# Interface swaps in a nanobody against a HypC-family chaperone

The target is a bacterial HypC/HybG/HupF family hydrogenase formation chaperone.

Target sequence: MCLSIPSKITKIDKENNIATVDTMGVERQASLELVDQAVEVGDYVLIHIGFAMNKINEEDALASLEVYKEIIEKMEEDERRQAILEDEACPNKA

Starting nanobody, numbered sequentially along the chain: DVQLVESGGGLVQAGGSLRLSCAASGFTFTPPYEYWGRQAPGKGREWVSGIDTRSGSTAYASSVKGRFTISRDNAKNTLYLQMNNLKPEDTALYYCVKHKSDDYDDFDWYPDSFYWGQGTQVTVSS

Modelled complex:
């Protein structure tokens, strides 16, 4: 099932065009090379196979995250990572 | 010894098609993501397309979406880029890129974390 879990940009490395993102408490990197829109720290994006693809407005992102919150927070970190990566790789995204 | 060998480049007229291949050897694992990049003369490197080697999900730069198709032959461990409706701005050295680690926890986007091919030249004349 594709959940389209939003990821919050927490840091940007402009030299390498790389974002650090936080997805439900899991931190990782995403490439900004394929996103069409300007992004900044605090923005929410959807990530597909390691690339930031779509910017999401904050209201929609927070609403989406609230739906998943209790399920994801009960998982151990390894389980959360796997669920996030599976959602990221879902073929029905963007 | 890991090696990435690209082929299939050449001179083609605008509107034409080419299919690039990347043969990989020396890997003891399948990287989770594999990519095509390109570099035009006098410009920085640009990511073009990526594929998740497990799910088959793909991503494309907006400049090539709908014209280029990334795919993989798992039996041959070969990555492909089908390029249709080529334009002069697609002229570049095209290279395949594979991450050095098979672990998503060790994954990062820094250039030193990838194996890079030498590239195959694509030239699109008007």
């Amino acid at each position: 099932m594709c959940l389209s879990i939003p990821s919050k940009i927490t840091k940007i490395d402009k030299e390498n065009n790389i974002a650090t993102v936080d997805t439900m408490g899991v931190e990782r990197q995403a490439s900004l090379e394929l996103v069409d829109q300007a992004v900044e720290v605090g923005d929410y994006v959807l990530i597909h196979i390691g690339f930031a693809m779509n910017k999401i407005n904050e209201e929609d992102a927070l609403a989406s995250l609230e739906v998943y919150k209790e399920i994801i927070e009960k998982m151990e970190e390894d389980e959360r990572r796997q669920a996030i990566l599976e959602d990221e790789a879902c073929p029905n995204k963007a | 010894d890991v090696q990435l060998v690209e082929s299939g480049g050449g001179l083609v007229q605008a509107g034409g098609s080419l299919r690039l291949s990347c043969a990989a050897s020396g890997f003891t694992f399948t990287p989770p993501y594999e990519y095509w990049g390109r570099q035009a003369p006098g410009k920085g490197r640009e990511w073009v397309s990526g594929i998740d080697t497990r799910s088959g999900s793909t991503a494309y730069a907006s400049s090539v979406k709908g014209r280029f198709t990334i795919s993989r032959d798992n039996a041959k461990n070969t990555l492909y880029l089908q390029m249709n409706n080529l334009k002069p701005e697609d002229t570049a050295l095209y290279y395949c890129v594979k991450h050095k680690s098979d672990d998503y926890d060790d994954f990062d986007w820094y250039p030193d974390s990838f194996y890079w091919g030498q590239g195959t030249q694509v030239t699109v004349s008007s």

All structures are computer models, and the effects on binding are predicted from them rather than measured.

## CDR3 and the neighbouring loops

Trial 1 makes Y33T+T58I+D105S+Y110F in the starting nanobody, the first incumbent. Binder Y33 rests on target I49, T58 forms a backbone hydrogen bond to target H48, D105 pairs with target R81, and Y110 lies against target N16, I18 and Q29. If these swaps are made, binding is likely to be poorer. The variant cannot be placed reliably, so the responsible swap is unknown.

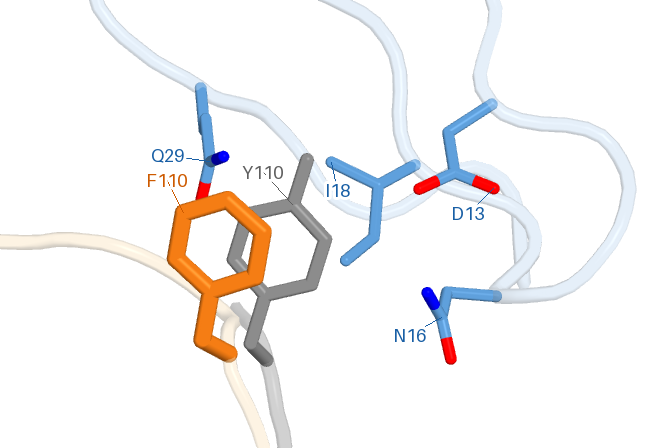
Binder Y110F beside target D13, N16, I18 and Q29, with the old side chain gray, the new one orange and target residues blue. Dashes in these pictures mark polar contacts in a single prediction; the text goes by what most predictions agree on, which may be fewer bonds.

Trial 2, S55A+T58G+Y104P+Y110E, again alters binder T58 and Y110, along with S55, which hydrogen-bonds to the backbone of target A89, and Y104, which touches target L85. The predicted effect on binding is strongly negative. No dependable pose emerges. Replacing two aromatic rings with proline and a charged group may remove packing surface and distort CDR3.

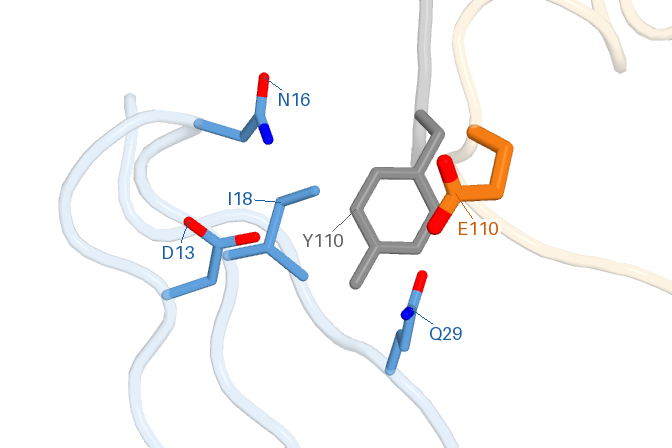
Binder Y110E, overlaid on the incumbent's pose, near target D13, N16, I18 and Q29.

Trial 3 is Y33F+D105Y+D108Q+W109F. Binder Y33 and D105 meet target I49 and R81, while D108 grazes target Q29. Binder W109 spans target I18, Q29, A30, S31, G50 and F51, hydrogen-bonding to the G50 backbone and, through its own backbone, to Q29. For this variant, the modelled interface binds worse. F33 and Q108 keep the old contacts, Y105 engages target R81, Q82 and L85, and binder D106 takes up a salt bridge to R81. However, F109 loses target F51 and the G50 hydrogen bond, so its smaller ring, lacking an indole NH, may outweigh those gains.

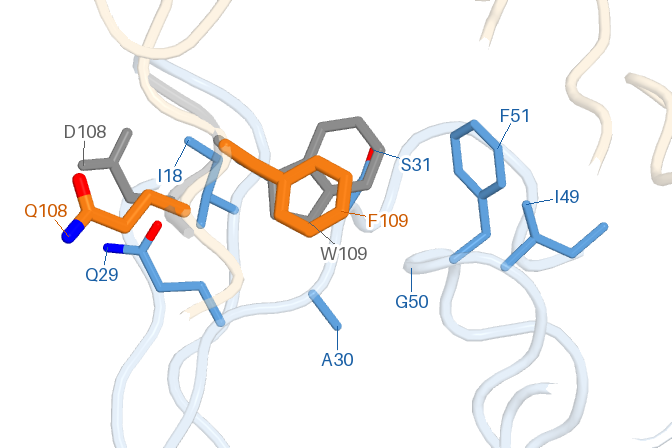
Binder W109F+D108Q with target I18, Q29 to S31 and I49 to F51.

Trial 4, W109F+Y110F, changes only the binder's aromatic pair over target I18 and Q29. It likely disfavors complex formation strongly. The new contacts are uncertain, but both positions remain aromatic, which suggests that ring size or hydrogen-bonding groups matter in at least one.

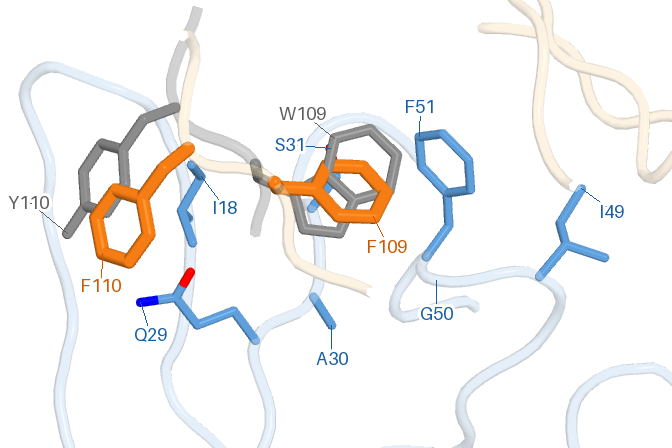
Binder W109F+Y110F with target I18, Q29 to S31 and I49 to F51.

## CDR1 and CDR2 around target I49 and F51

Trial 5 introduces P32K+Y33F+S101D+D108Y. Binder P32 and S101 have no lasting target contact, Y33 meets target I49, and D108 brushes target Q29. The set is expected to weaken binding. With no trustworthy pose, contacts cannot explain the result.

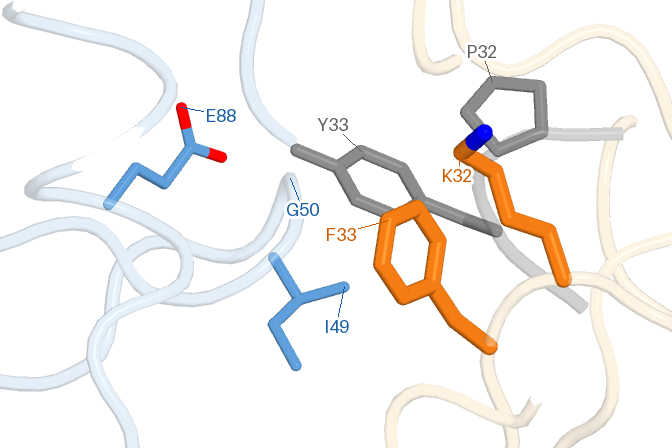
Binder Y33F+P32K with target I49, G50 and E88.

Trial 6, A59S+D108L, changes the CDR2 alanine resting on target I49 and the CDR3 aspartate beside target Q29. In the prediction, this pair seems very unfavorable to binding when placed in the incumbent. The binding geometry is unresolved. A hydroxyl may be poorly suited to the nonpolar surface of I49, although the leucine could also be responsible.

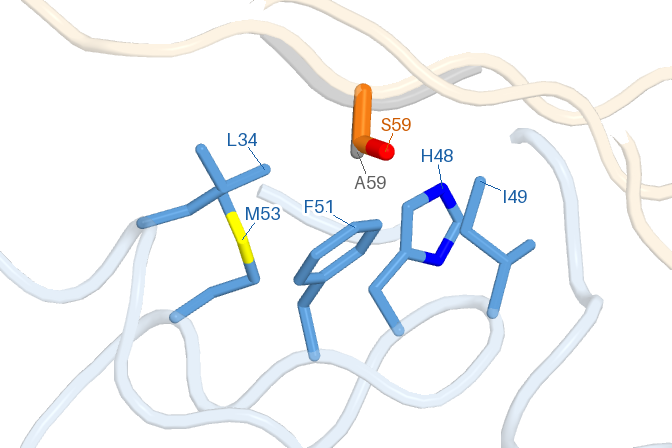
Binder A59S, overlaid on the incumbent's pose, among target L34, H48, I49, F51 and M53.

Trial 7, Y33D+S57G, replaces the binder ring on target I49 and a serine that hydrogen-bonds to the backbone of target A89. If both swaps are made, binding is likely to be much poorer. The model finds no convincing arrangement. Plausibly, a charge is costly against isoleucine, and glycine both removes a hydroxyl and loosens CDR2.

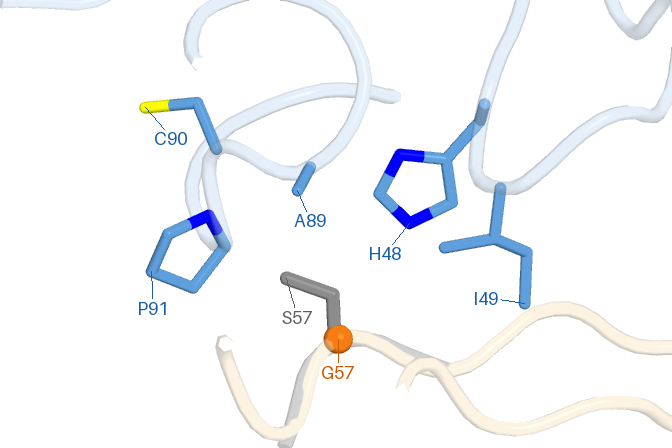
Binder S57G, overlaid on the incumbent's pose, near target H48, I49 and A89 to P91.

Trial 8 makes Y35F+W109R at two binder residues that touch target F51, with W109 also covering the patch around target I18 and A30. The computed effect on binding is strongly negative. The new contacts cannot be assigned. Arginine is the more drastic change, since a flexible, charged side chain is probably a poor substitute for a broad indole.

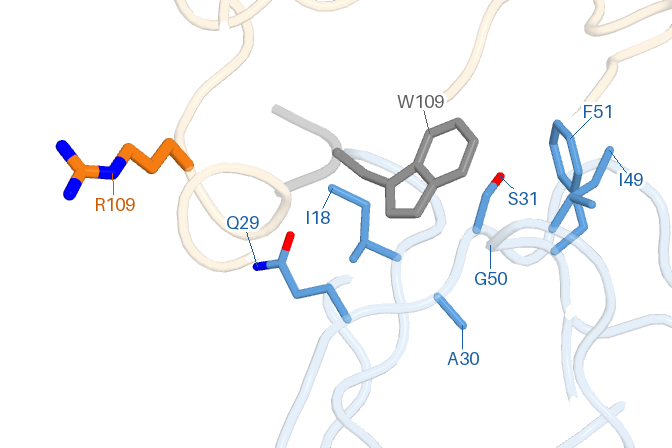
Binder W109R, overlaid on the incumbent's pose, with target I18, Q29 to S31 and I49 to F51.

Trial 9, Y35A+Y110L, replaces the binder tyrosines on target F51 and on target N16, I18 and Q29. It likely disfavors complex formation by a wide margin. No reliable pose is available, but smaller side chains could leave both patches poorly covered. The starting design remains the incumbent.

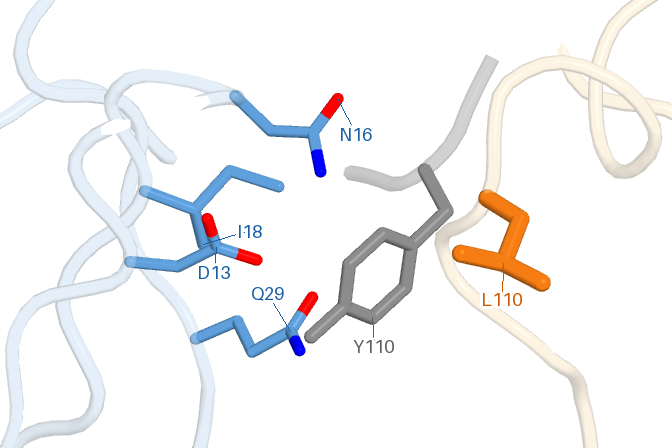
Binder Y110L, overlaid on the incumbent's pose, near target D13, N16, I18 and Q29.

## The target helix from R81 to A89 and adjoining contacts

Trial 10, D105L+D108S, removes two CDR3 charges, one in a salt bridge with target R81 and one at the edge of target Q29. The pair is expected to improve binding and is carried forward. L105 lies against target R28, R81, I84 and L85, while S108 remains marginal. Binder D103 now pairs with R81, and binder D52 gains contact with target I49 as A59 loses it. Leucine probably suits the nonpolar helix face while another aspartate satisfies the charge, though neither swap is tested alone.

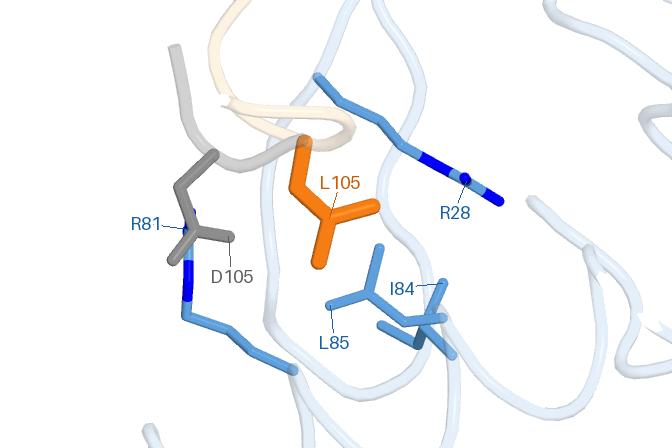
Binder D105L, with the old binder overlaid on the new pose, among target R28, R81, I84 and L85.

Trial 11 adds A59S+S108N to this new incumbent, where A59 only skims target L34, H48, I49 and F51, and S108 skims target Q29. The variant's interface is predicted to bind worse. N108 makes fuller contact with Q29 and S59 stays peripheral, but binder Y35 and D52 lose their packing against I49. That loss may cost more than the Q29 contact returns.

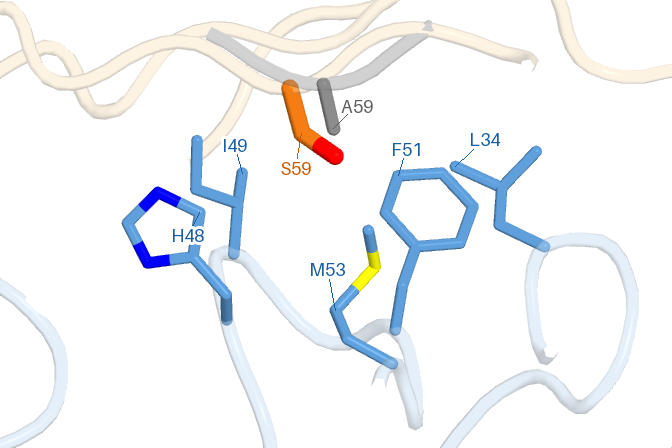
Binder A59S among target L34, H48, I49, F51 and M53.

Trial 12 is Y33L+Y35L+S55M+H99S. In the incumbent, Y33 touches target I49 and hydrogen-bonds to target E88, while Y35 touches target I49 and F51 and bonds to the I49 backbone. Binder S55 bonds to the backbone of target A89, and H99 has no persistent partner on the target. The set seems favorable to predicted binding, and the variant becomes the incumbent.

L33, L35 and M55 give up those hydrogen bonds and sit against target I49, F51 and A89, respectively, while S99 stays out of steady contact. Binder A59 closes onto I49 and F51, D52 leaves I49, and framework W47 gains a backbone hydrogen bond to target E33. The smaller leucines may let this hydrophobic surface seat more closely, but the credit belongs to the whole set.

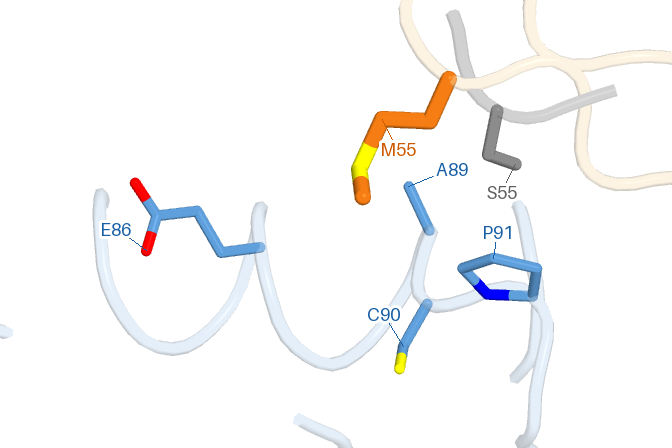
Binder S55M near target E86, A89, C90 and P91.

Trial 13, L105D+W109F, restores aspartate where leucine meets target R28, R81, I84 and L85, and shrinks the ring beside target G50 and F51. With these swaps, binding is likely to be far poorer. The variant has no well-defined pose. Losing both the nonpolar helix contact and the indole is a reasonable explanation.

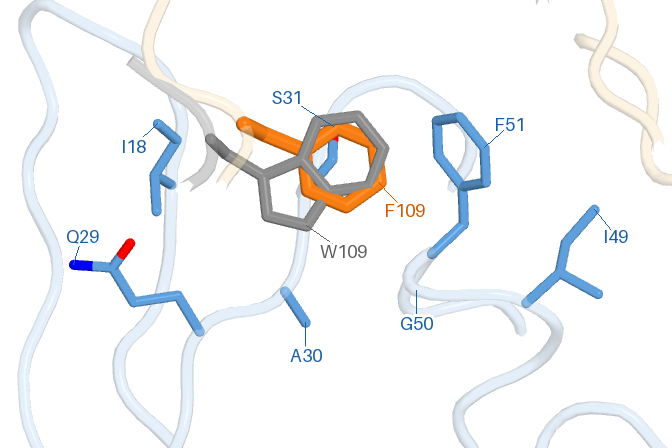
Binder W109F with target I18, Q29 to S31 and I49 to F51.

Trial 14 makes P32I+D106S. Binder P32 has no stable target contact, whereas D106 forms a salt bridge with target R81 in the incumbent. The predicted effect on binding is positive, and both swaps are kept. Neither new residue contacts the target consistently. Binder D52 regains target I49, but D103 loses its own bridge to R81 and L105 loses target R28. These contacts do not readily explain the gain, although they suggest that salt bridges to R81 are dispensable.

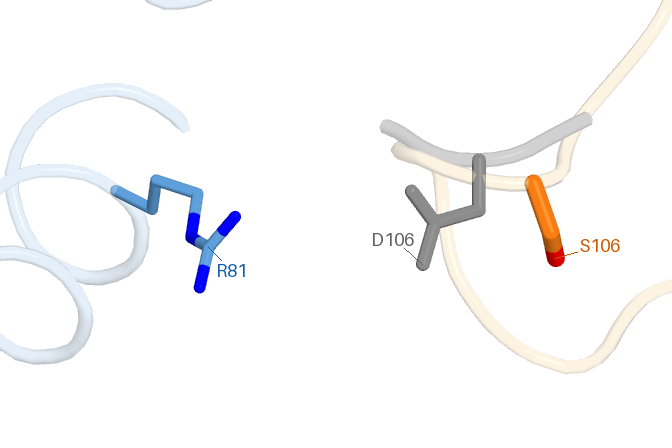
Binder D106S beside target R81.

## Target I49 to F51 and the flanking surfaces

Trial 15, M55D+W109I, changes the methionine on target A89 and the tryptophan that reaches from target I18 to F51. It likely disfavors complex formation severely. The pose is too uncertain to interpret, but isoleucine can supply neither the indole's flat surface nor its hydrogen bond, and aspartate may fit poorly against A89.

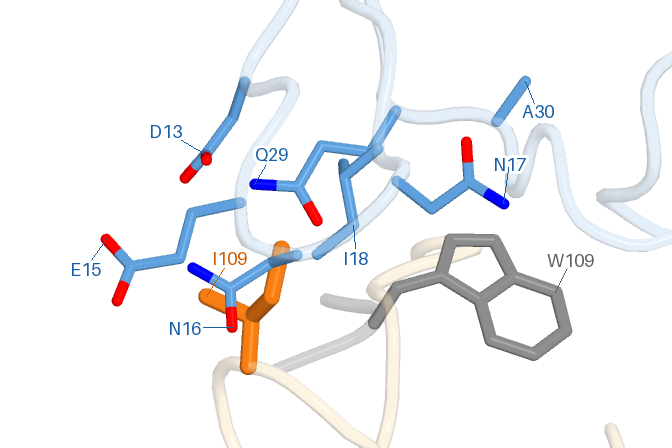
Binder W109I, overlaid on the incumbent's pose, near target D13, E15 to I18, Q29 and A30.

Trial 16, M55S+W109F, alters the same contacts with target A89 and the patch around G50. It is expected to weaken binding greatly. S55 recovers its hydrogen bond to the A89 backbone, and binder Y104 trades target I49 for A89. F109 keeps most of the packing but loses target Q29 and the G50 hydrogen bond, while binder A59 loses target F51. Framework E46 no longer sits near the like charge of target E33, yet this relief apparently cannot offset the losses.

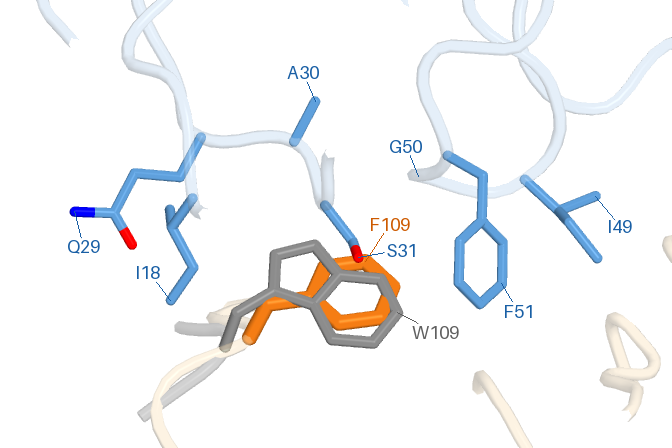
Binder W109F with target I18, Q29 to S31 and I49 to F51.

Trial 17 is L35M+D52Y+L105H+S108A. Binder L35 touches target F51, D52 touches target I49, L105 lies on target R81 and L85, and S108 grazes target Q29. In the model, the set seems highly unfavorable to binding. No credible pose results. A bulky tyrosine might crowd I49, and histidine may suit the helix less well than leucine.

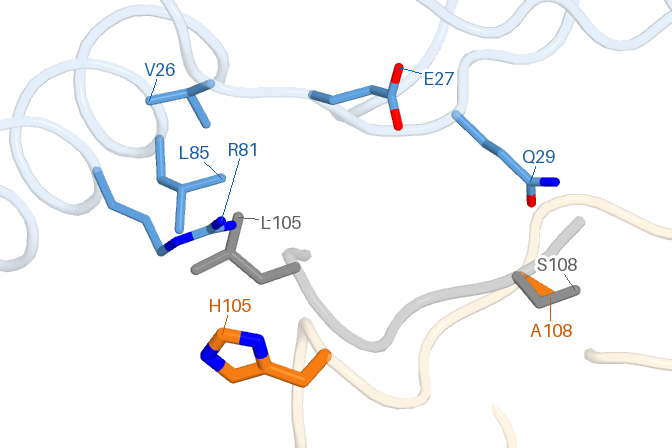
Binder L105H+S108A with target V26, E27, Q29, R81 and L85.

Trial 18, L35K+I51V, changes the binder leucine on target F51 and a CDR2 isoleucine in faint contact with target I49. If the pair is introduced, binding is likely to be much poorer. Both residues keep their partners, but the nanobody shifts, separating binder Y104 from target I49 and binder E46 from target E33. The cost of placing a lysine charge against phenylalanine is a plausible cause.

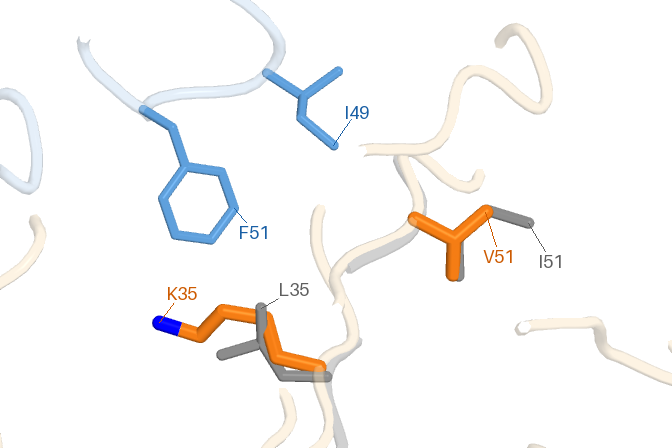
Binder L35K+I51V beside target I49 and F51.

## The whole interface

The best design is the incumbent from trial 14, which carries P32I+Y33L+Y35L+S55M+H99S+D105L+D106S+D108S. It is predicted to bind far better than the start, and its interface is modelled with moderate confidence.

Final sequence: DVQLVESGGGLVQAGGSLRLSCAASGFTFTPILELWGRQAPGKGREWVSGIDTRMGSTAYASSVKGRFTISRDNAKNTLYLQMNNLKPEDTALYYCVKSKSDDYLSFSWYPDSFYWGQGTQVTVSS

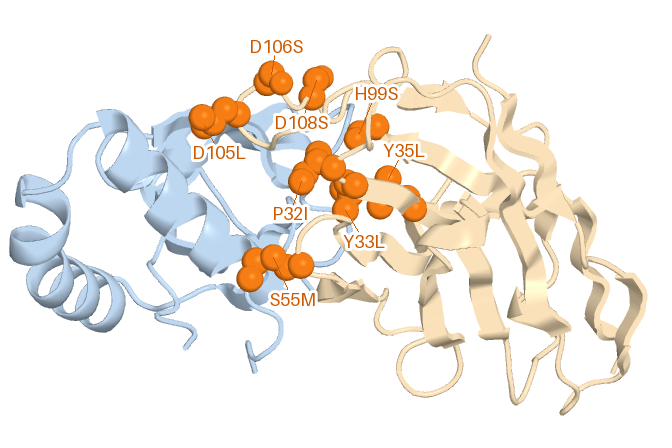
The final complex, with the target pale blue, the binder pale orange and side chains that differ from the start as orange spheres.

Because every trial combines swaps, the preferences at single positions are inferences. The predictions favor keeping binder W109, which covers target I18, Q29 to S31, G50 and F51, and Y110, which lies alongside and hydrogen-bonds to target D13. Every variant replacing either fares worse, even with phenylalanine.

Around target I49 and F51, the predictions favor compact nonpolar side chains at binder L33, L35 and A59, supported by W47 and D52. Along the target helix they favor hydrophobic contact from binder Y104, L105 and M55, with no evident need for a salt bridge to R81. Binder S57 and T58 retain their hydrogen bonds to target A89 and H48. The swaps to avoid, by these predictions, are those that put charge at binder positions 33, 35, 55, 105, 109 or 110, add a hydroxyl at 59, or remove the indole at 109.